# Meeting a Mixed Surface: A Nanobody on an HNH Domain

The target is a bacterial HNH domain-containing protein; HNH domains are best known from enzymes that cut nucleic acids. The site studied here poses a mixed chemical problem. Positive side chains (Arg25, Arg35, Lys91) sit close to greasy or aromatic ones (Leu29, Val31, Phe36, Tyr87), with the small polar Ser27 and Ser34 between them. A binder has to answer the charge and cover the grease at once.

Target sequence: MIPKVKRIRLKGVALKKLCEAVYDRDSGLCVNCSRFVEPGVKPHHEPLKSQGGQDRLEDMAMLCNDCHYLRHNAAEGVVIGQKVKAYLSTKYDHQE

The binder is a nanobody, a single antibody domain that makes contact mainly through its loops, the CDRs.

Starting binder sequence: EVQLQESGGGLVQAGGSLRLSCAASGRTISDYNVGWFRQAPGKEREFVAEIMSDDGTTYYADSVKGRFTISRDNAKNTVYLQMNSLKPEDTAVYYCAAWQYGDPDKLYWGQGTQVTVSS

Residues are numbered sequentially along each chain as shown, not by an antibody scheme.

In the starting model, the binder's framework residues Phe37 and Phe47 rest against the target's Phe36. In CDR2, Glu50 forms a salt bridge with Arg35. In CDR3, Trp99 covers Leu29, and Asp105 forms a salt bridge with Lys91.

Structures and outcomes here are computed, not measured: each change is judged by a structure prediction model's own score for the interface. Each design below is compared with the parent sequence, the best one so far.

## 1. Position 59 in CDR2

What happens with Y59G? In the starting binder, Tyr59 lies against the target's Arg35. Glycine takes away the whole side chain.

Result: the change is predicted to boost binding, and Y59G joins the parent sequence. Gly59 only grazes Arg35, and the binder's Asp62 now sits near the target's Glu38, a pairing of like charges. These contacts do not explain the gain; perhaps a bulky ring is simply not needed here.

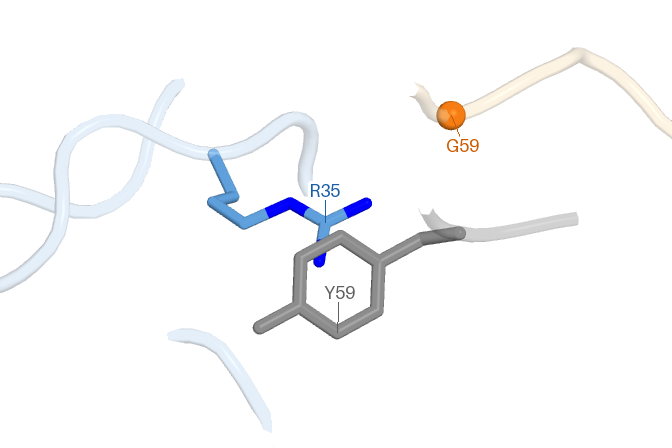
Close-up of Y59G, with the old side chain gray, the new residue orange and the target's Arg35 blue. These views use one predicted model apiece and draw its polar contacts as dashes; a bond that most other predictions lack is treated as absent in the text.

## 2. One CDR2 change and two in CDR3

Can the binder take T57V, G102Y and P104T together? Thr57 lightly touches the target's Arg35. Gly102 makes a backbone hydrogen bond to Ser34. Pro104 nestles among Asp26, Leu29, Val31 and Tyr87, and its backbone bonds to Ser27.

Result: this design is far inferior by the score, and the parent stays. The model no longer settles on a clear placement, so there are no new contacts to read. Tyrosine is much larger than glycine and may not fit at 102, but the three changes cannot be separated.

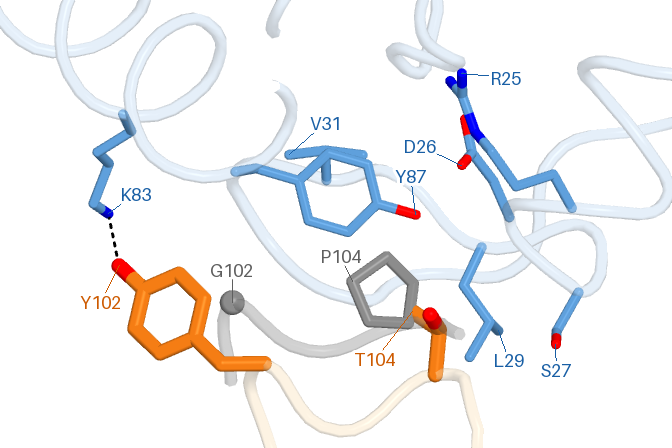
Close-up of G102Y and P104T, with target residues including Asp26, Leu29, Val31 and Tyr87.

## 3. Larger rings in CDR1 and CDR2

What do N33F and T58Y do? Asn33, in CDR1, lightly touches the target's Ser34. Thr58, in CDR2, makes a backbone hydrogen bond to Arg35.

Result: the pair is predicted to diminish binding, and the parent is kept. The binder's position becomes uncertain. Both new side chains are bulkier, so crowding is a plausible cause, though neither can be blamed alone.

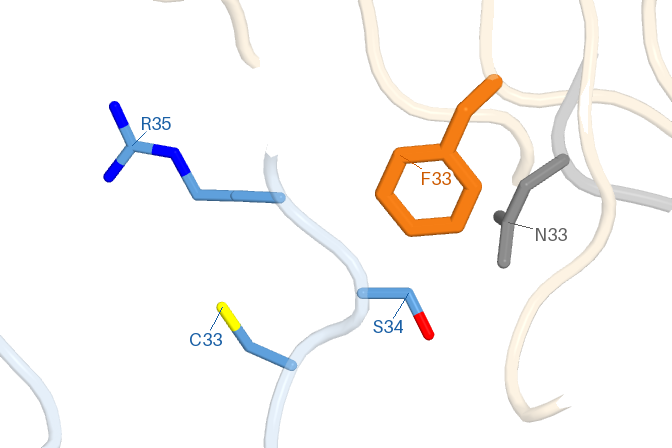
Close-up of N33F, with the target's Cys33, Ser34 and Arg35.

## 4. Trading charge for grease

How does the site respond to E50I, K106L and L107W? Glu50 has a salt bridge with the target's Arg35, and its side chain also bonds to the backbone of Phe36. Lys106 has no steady partner. Leu107 sits against Ser27.

Result: by the score, this is a steep drop, and the changes are not carried forward. No reliable placement emerges. Isoleucine has no charge to offer Arg35, which probably hurts, but the other two changes may contribute.

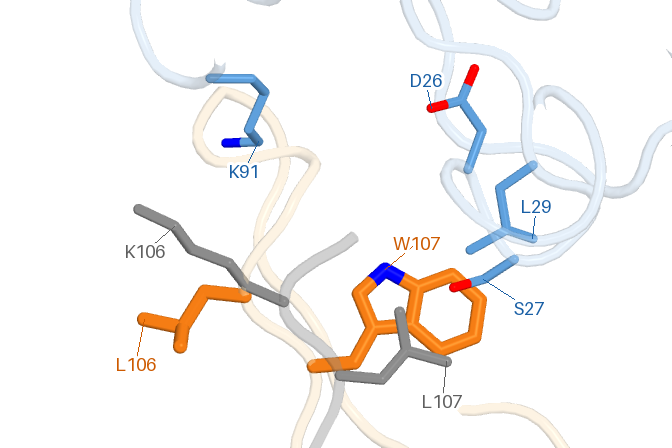
Close-up of K106L and L107W laid onto the parent's pose, with the target's Asp26, Ser27, Leu29 and Lys91.

## 5. Small and polar replacements

Would T58S, G59D and Y101S help? Thr58 bonds through its backbone to the target's Arg35, which Gly59 only grazes. Tyr101, in CDR3, covers Cys33 and Ser34.

Result: the score hardly moves, and the parent remains. Ser58 has no steady contact, Asp59 merely brushes Arg35, and Ser101 keeps a faint touch on Ser34. Thr57 gains a hydrogen bond with Arg35, which may offset some of what is lost.

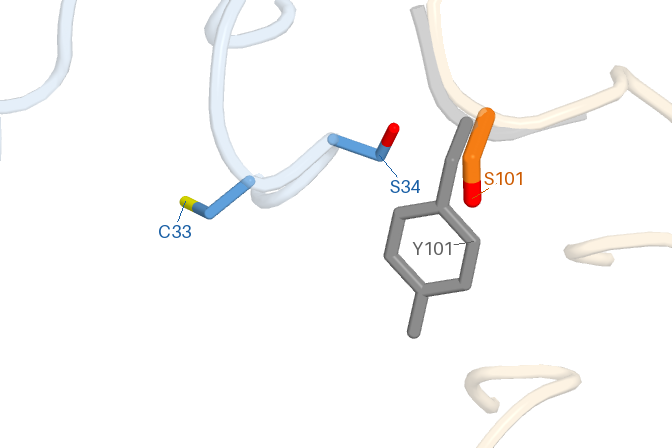
Close-up of Y101S, with the target's Cys33 and Ser34.

## 6. Three changes across CDR2 and CDR3

What follows from M52L, Y101H and D105V? Met52 leans on the target's Ser34 and Arg35. Tyr101 covers Cys33 and Ser34. Asp105 touches Tyr87 and Lys91, with a salt bridge to the lysine.

Result: the design is predicted to diminish binding greatly, so the parent stands. Its placement is unclear. Valine cannot pair with the positive Lys91, a likely part of the trouble, though the changes came together.

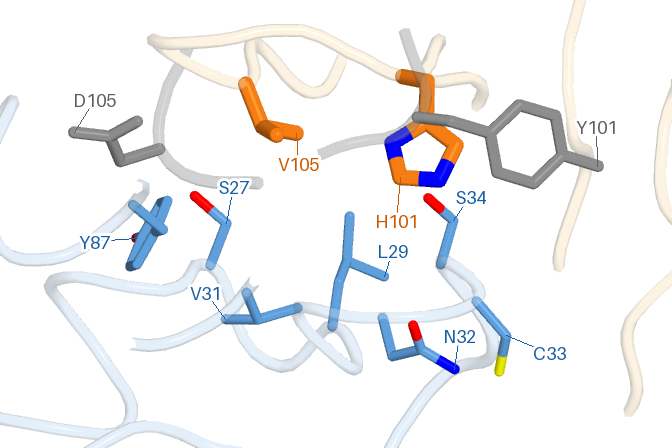
Close-up of Y101H and D105V, with target residues including Leu29, Cys33, Ser34 and Tyr87.

## 7. Position 107 in CDR3

Leucine and methionine are both apolar, so does L107M matter? In the parent, Leu107 rests on the target's Ser27.

Result: it is superior by the score, and L107M is carried forward. Met107 reaches both Ser27 and Leu29, and the crowding of Asp62 with Glu38 is gone. The added apolar contact with Leu29 may help.

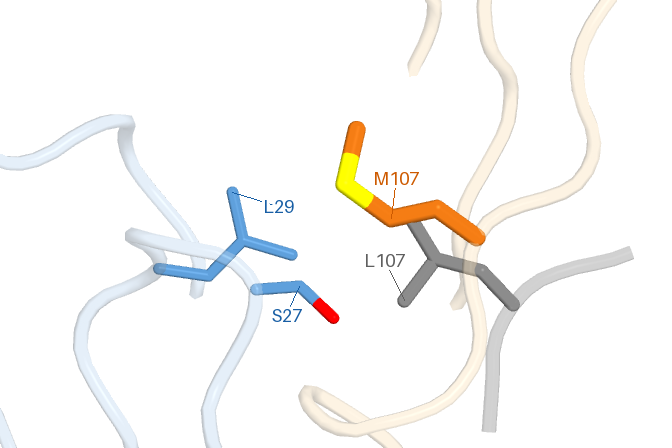
Close-up of L107M, with the target's Ser27 and Leu29.

## 8. Modest changes at the edge

Could N33A and K106R pass unnoticed? Asn33 lightly touches the target's Ser34, and Lys106 lightly touches Ser27.

Result: they do not. Binding is predicted to fall sharply, and both changes are dropped. The model cannot place the binder with confidence, and the slight contacts of the old residues do not explain so large a loss.

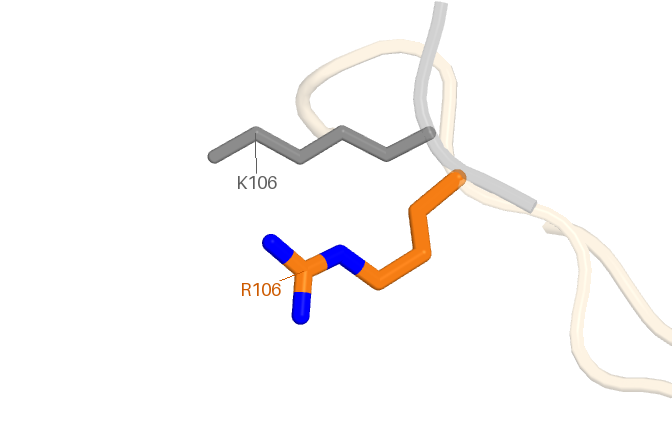
Close-up of K106R; no target residue is close enough to be drawn.

## 9. Reversing a charge at position 103

Asp103, in CDR3, has no steady contact with the target. What can D103R change?

Result: the change is predicted to boost binding, and D103R enters the parent sequence. Arg103 has no steady contact either. Nearby, Pro104 now also rests against the target's Asp26, but that alone hardly accounts for the gain. Any effect of the new charge would have to be indirect.

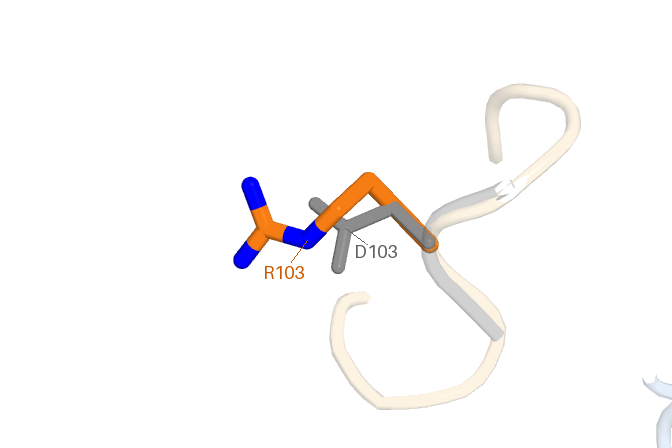
Close-up of D103R; no target residue is close enough to be drawn.

## 10. Two acids and a tryptophan

How do S53W, T58E and Y101D fare together? Ser53 has no steady contact. Thr58 makes its backbone hydrogen bond to the target's Arg35, and Tyr101 covers Cys33 and Ser34.

Result: this design is superior by the score, and all three changes are kept. Trp53 finds no steady partner, Glu58 only skims Arg35, and Met52 no longer leans on Ser34. Asp101, however, forms a hydrogen bond with Ser34. That polar match may help, but the gain belongs to the set.

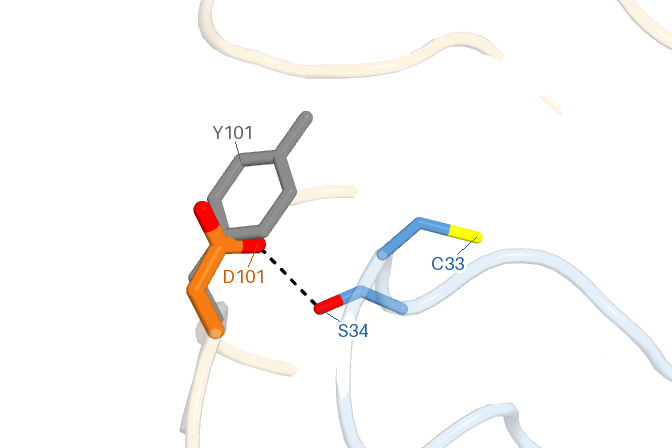
Close-up of Y101D, with the target's Cys33 and Ser34.

## 11. Reshaping CDR3

What do Q100L and M107P bring? Gln100 lightly touches the target's Ser34, while Met107 rests on Ser27 and Leu29.

Result: binding is predicted to improve, and both changes join the parent sequence. Leu100 still only touches Ser34, and Pro107 keeps Ser27 but gives up Leu29. Contacts shrink while the score rises, so they do not explain it. Proline's stiffness may steady the loop.

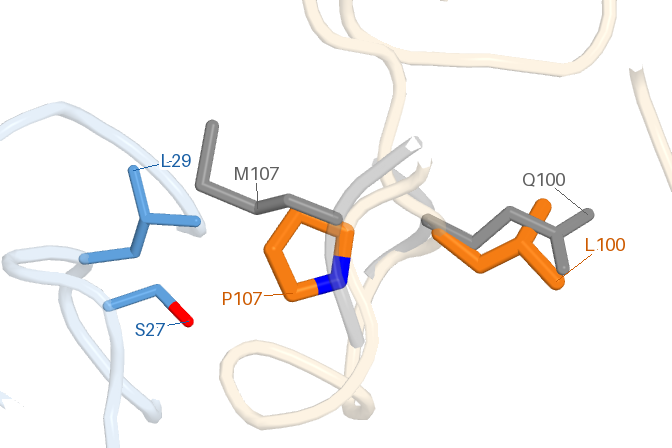
Close-up of Q100L and M107P, with the target's Ser27 and Leu29.

## 12. Removing acids

Are the acids needed? E58M, D101P and D105G remove three. Glu58 skims the target's Arg35, Asp101 bonds with Ser34, and Asp105 holds Lys91 by a salt bridge while touching Tyr87.

Result: the design is far inferior by the score, and the parent is retained. No dependable pose remains. Glycine brings no charge to Lys91, a probable weakness, but the three losses are entangled.

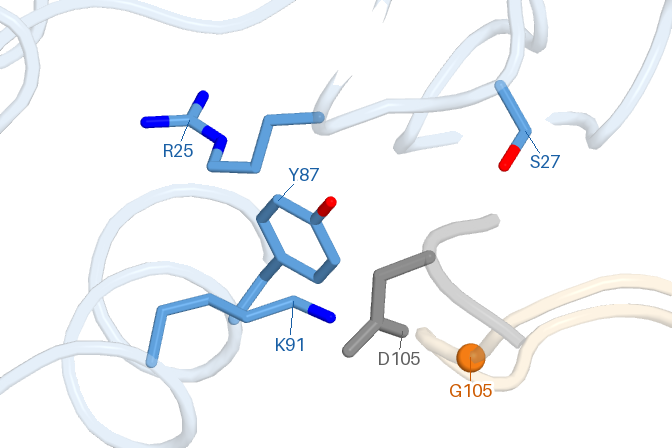
Close-up of D105G, with the target's Arg25, Ser27, Tyr87 and Lys91.

## 13. Two tryptophans

Can large aromatics serve at E50W and P104W? Glu50 pairs with the target's Arg35 and bonds to the backbone of Phe36. Pro104 sits among Asp26, Leu29, Val31 and Tyr87, with its backbone bonded to Ser27.

Result: predicted binding drops heavily, and neither change is adopted. The model finds no firm placement. Tryptophan lacks the negative charge that Glu50 offers Arg35, though the bulk at 104 could matter as much.

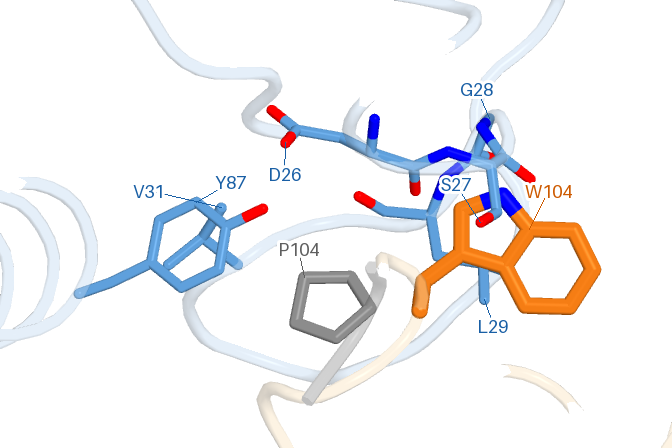
Close-up of P104W laid onto the parent's pose, with target residues including Asp26, Leu29, Val31 and Tyr87.

## 14. Two tyrosines and a longer acid

What becomes of G59Y, D101Y and D105E? Gly59 grazes the target's Arg35, Asp101 bonds with Ser34, and Asp105 touches Tyr87 and holds Lys91.

Result: by the score this is much worse, and the parent stays. Tyr59 lies against Arg35, Tyr101 covers Cys33, and Gly102 gains a backbone hydrogen bond to Ser34. But Glu105 only grazes Ser27 and Leu29, and Pro107 loses Ser27. The lost salt bridge with Lys91 probably outweighs the new contacts.

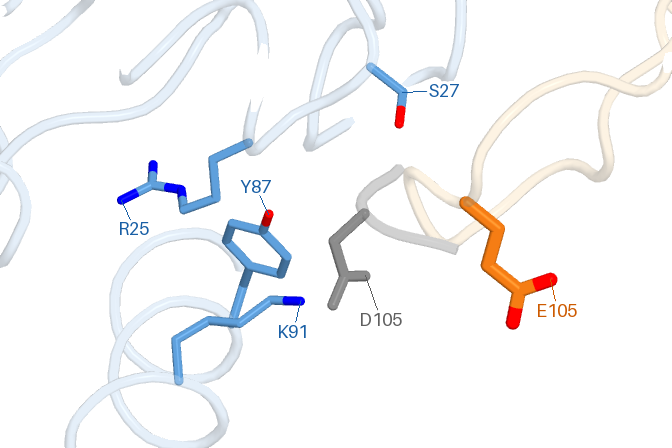
Close-up of D105E from this design, with the target's Arg25, Ser27, Tyr87 and Lys91.

## 15. The longer acid in other company

Does D105E behave differently beside N33S? Asn33 lightly touches the target's Ser34; Asp105 touches Tyr87 and pairs with Lys91.

Result: the pair is predicted to diminish binding, so it is set aside. Ser33 keeps the light touch, and Glu105 keeps the salt bridge but loses Tyr87. The longer side chain may fit less well, though N33S could share the blame.

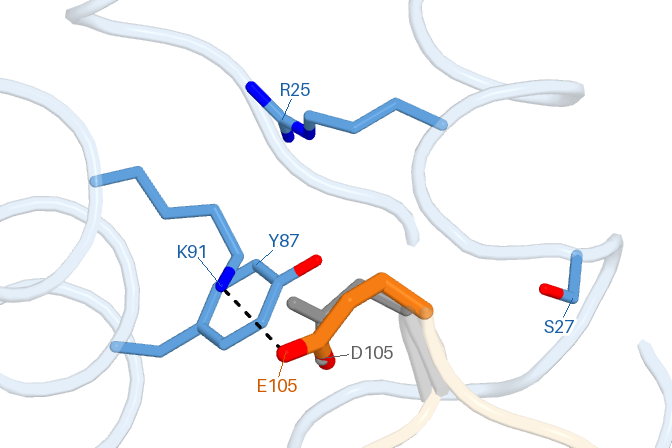
Close-up of D105E from this design, with the target's Arg25, Ser27, Tyr87 and Lys91.

## 16. A smaller aromatic at 99

Can the interface absorb N33D, W99Y and D101G? Asn33 touches the target's Ser34 lightly. Trp99 covers Leu29, and its side chain bonds to the backbone of Ser34. Asp101 also bonds with Ser34.

Result: the design is far inferior by the score, and the parent holds. The pose is no longer trustworthy. Tyrosine is smaller than tryptophan and may cover Leu29 less fully, but nothing isolates that change.

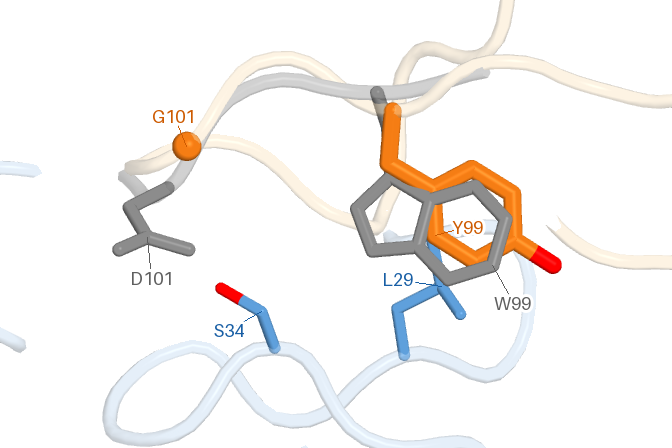
Close-up of W99Y and D101G laid onto the parent's pose, with the target's Leu29 and Ser34.

## 17. One methyl group

Gly59 grazes the target's Arg35. Does the single methyl of G59A register?

Result: the score is essentially level, and the parent is unchanged. Ala59 has no steady contact, so the faint touch on Arg35 seems to matter little.

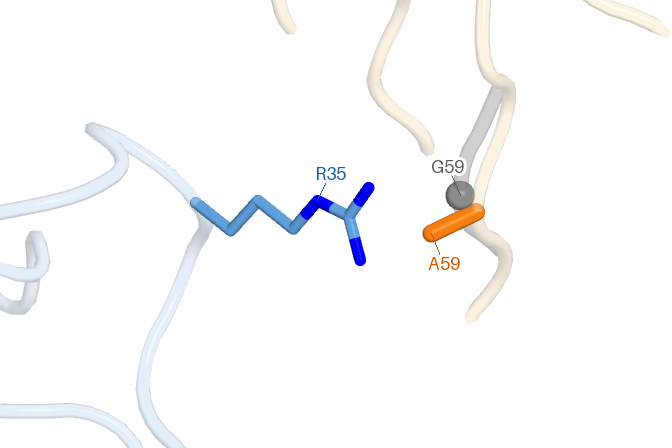
Close-up of G59A, with the target's Arg35.

## 18. A side chain at 102

Gly102 lightly touches the target's Val31, Ser34 and Tyr87. Is there room for G102N?

Result: the change is predicted to diminish binding, and glycine stays. Asn102 touches only Tyr87, lightly. The added size probably disturbs a close fit.

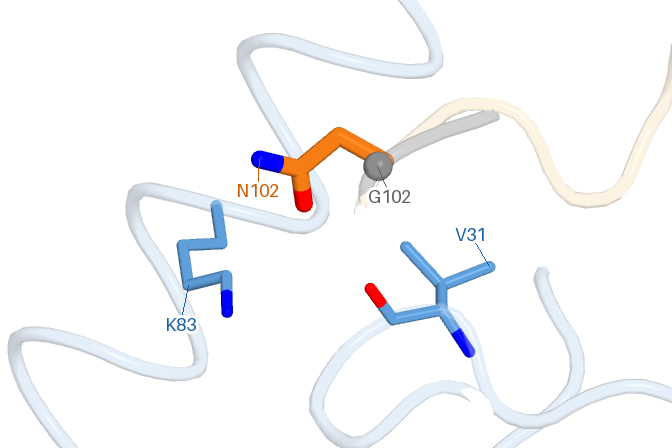
Close-up of G102N, with the target's Val31 and Lys83.

## 19. A greasy side chain at 102

With Val31 nearby, might G102L do better? The parent's Gly102 has the same light touches on the target's Val31, Ser34 and Tyr87.

Result: it is far inferior by the score, and the parent sequence stands. No clear placement survives. Being apolar does not rescue leucine, which again suggests that size is the problem.

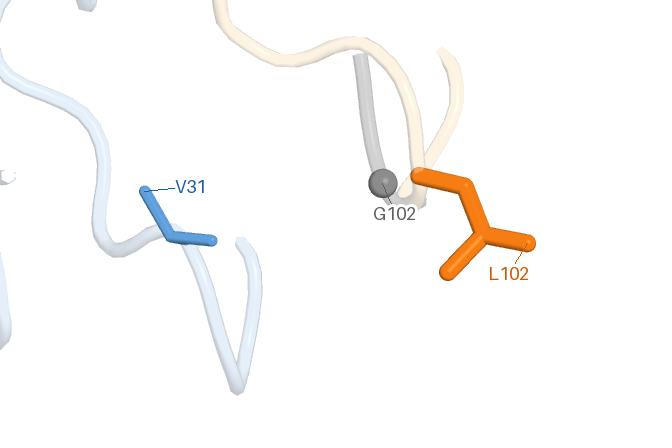
Close-up of G102L laid onto the parent's pose, with the target's Val31.

## The final design

The best design is the one reached with Q100L and M107P. Relative to the start it carries S53W, T58E, Y59G, Q100L, Y101D, D103R and L107P, and it is predicted to be far superior.

Final binder sequence: EVQLQESGGGLVQAGGSLRLSCAASGRTISDYNVGWFRQAPGKEREFVAEIMWDDGTEGYADSVKGRFTISRDNAKNTVYLQMNSLKPEDTAVYYCAAWLDGRPDKPYWGQGTQVTVSS

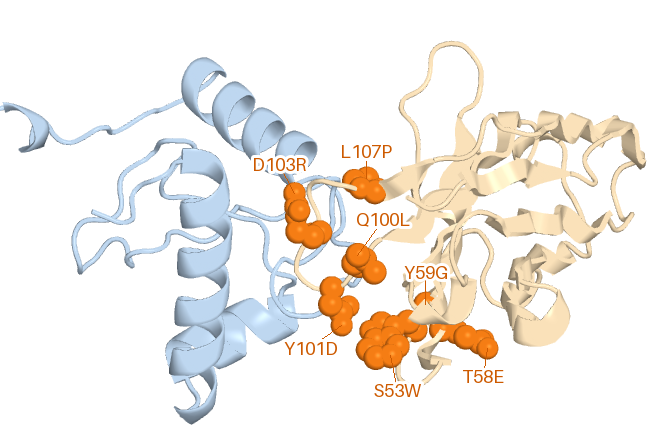
The whole final complex, with the target pale blue, the binder pale orange and the side chains that differ from the start shown as orange spheres.

## What this target wants from a binder

The predictions favor acids facing the target's positive residues: Glu50 for Arg35 and Asp105 for Lys91. Every design that replaces either one scores worse, even with glutamate at 105, though always alongside other changes.

They also favor Trp99 over Leu29 and Pro104 among Asp26, Leu29, Val31 and Tyr87. Designs that alter these fail, again only in combinations. Phe37 and Phe47 stay against Phe36 throughout and are never tested.

Position 102 gives the clearest warning: keep glycine. Asparagine and leucine, each tried alone, both score worse.

At 59, small is enough. Glycine beats tyrosine, and alanine matches glycine. At 101, aspartate can bond with Ser34, but its benefit is not isolated. At 107, methionine improves on leucine by itself, while proline succeeds together with Q100L. Asn33 is best left alone for now, since every design that changes it scores worse, always with company.

Finally, contact is not the whole story. D103R helps without touching the target, and Y59G helps while giving contact up.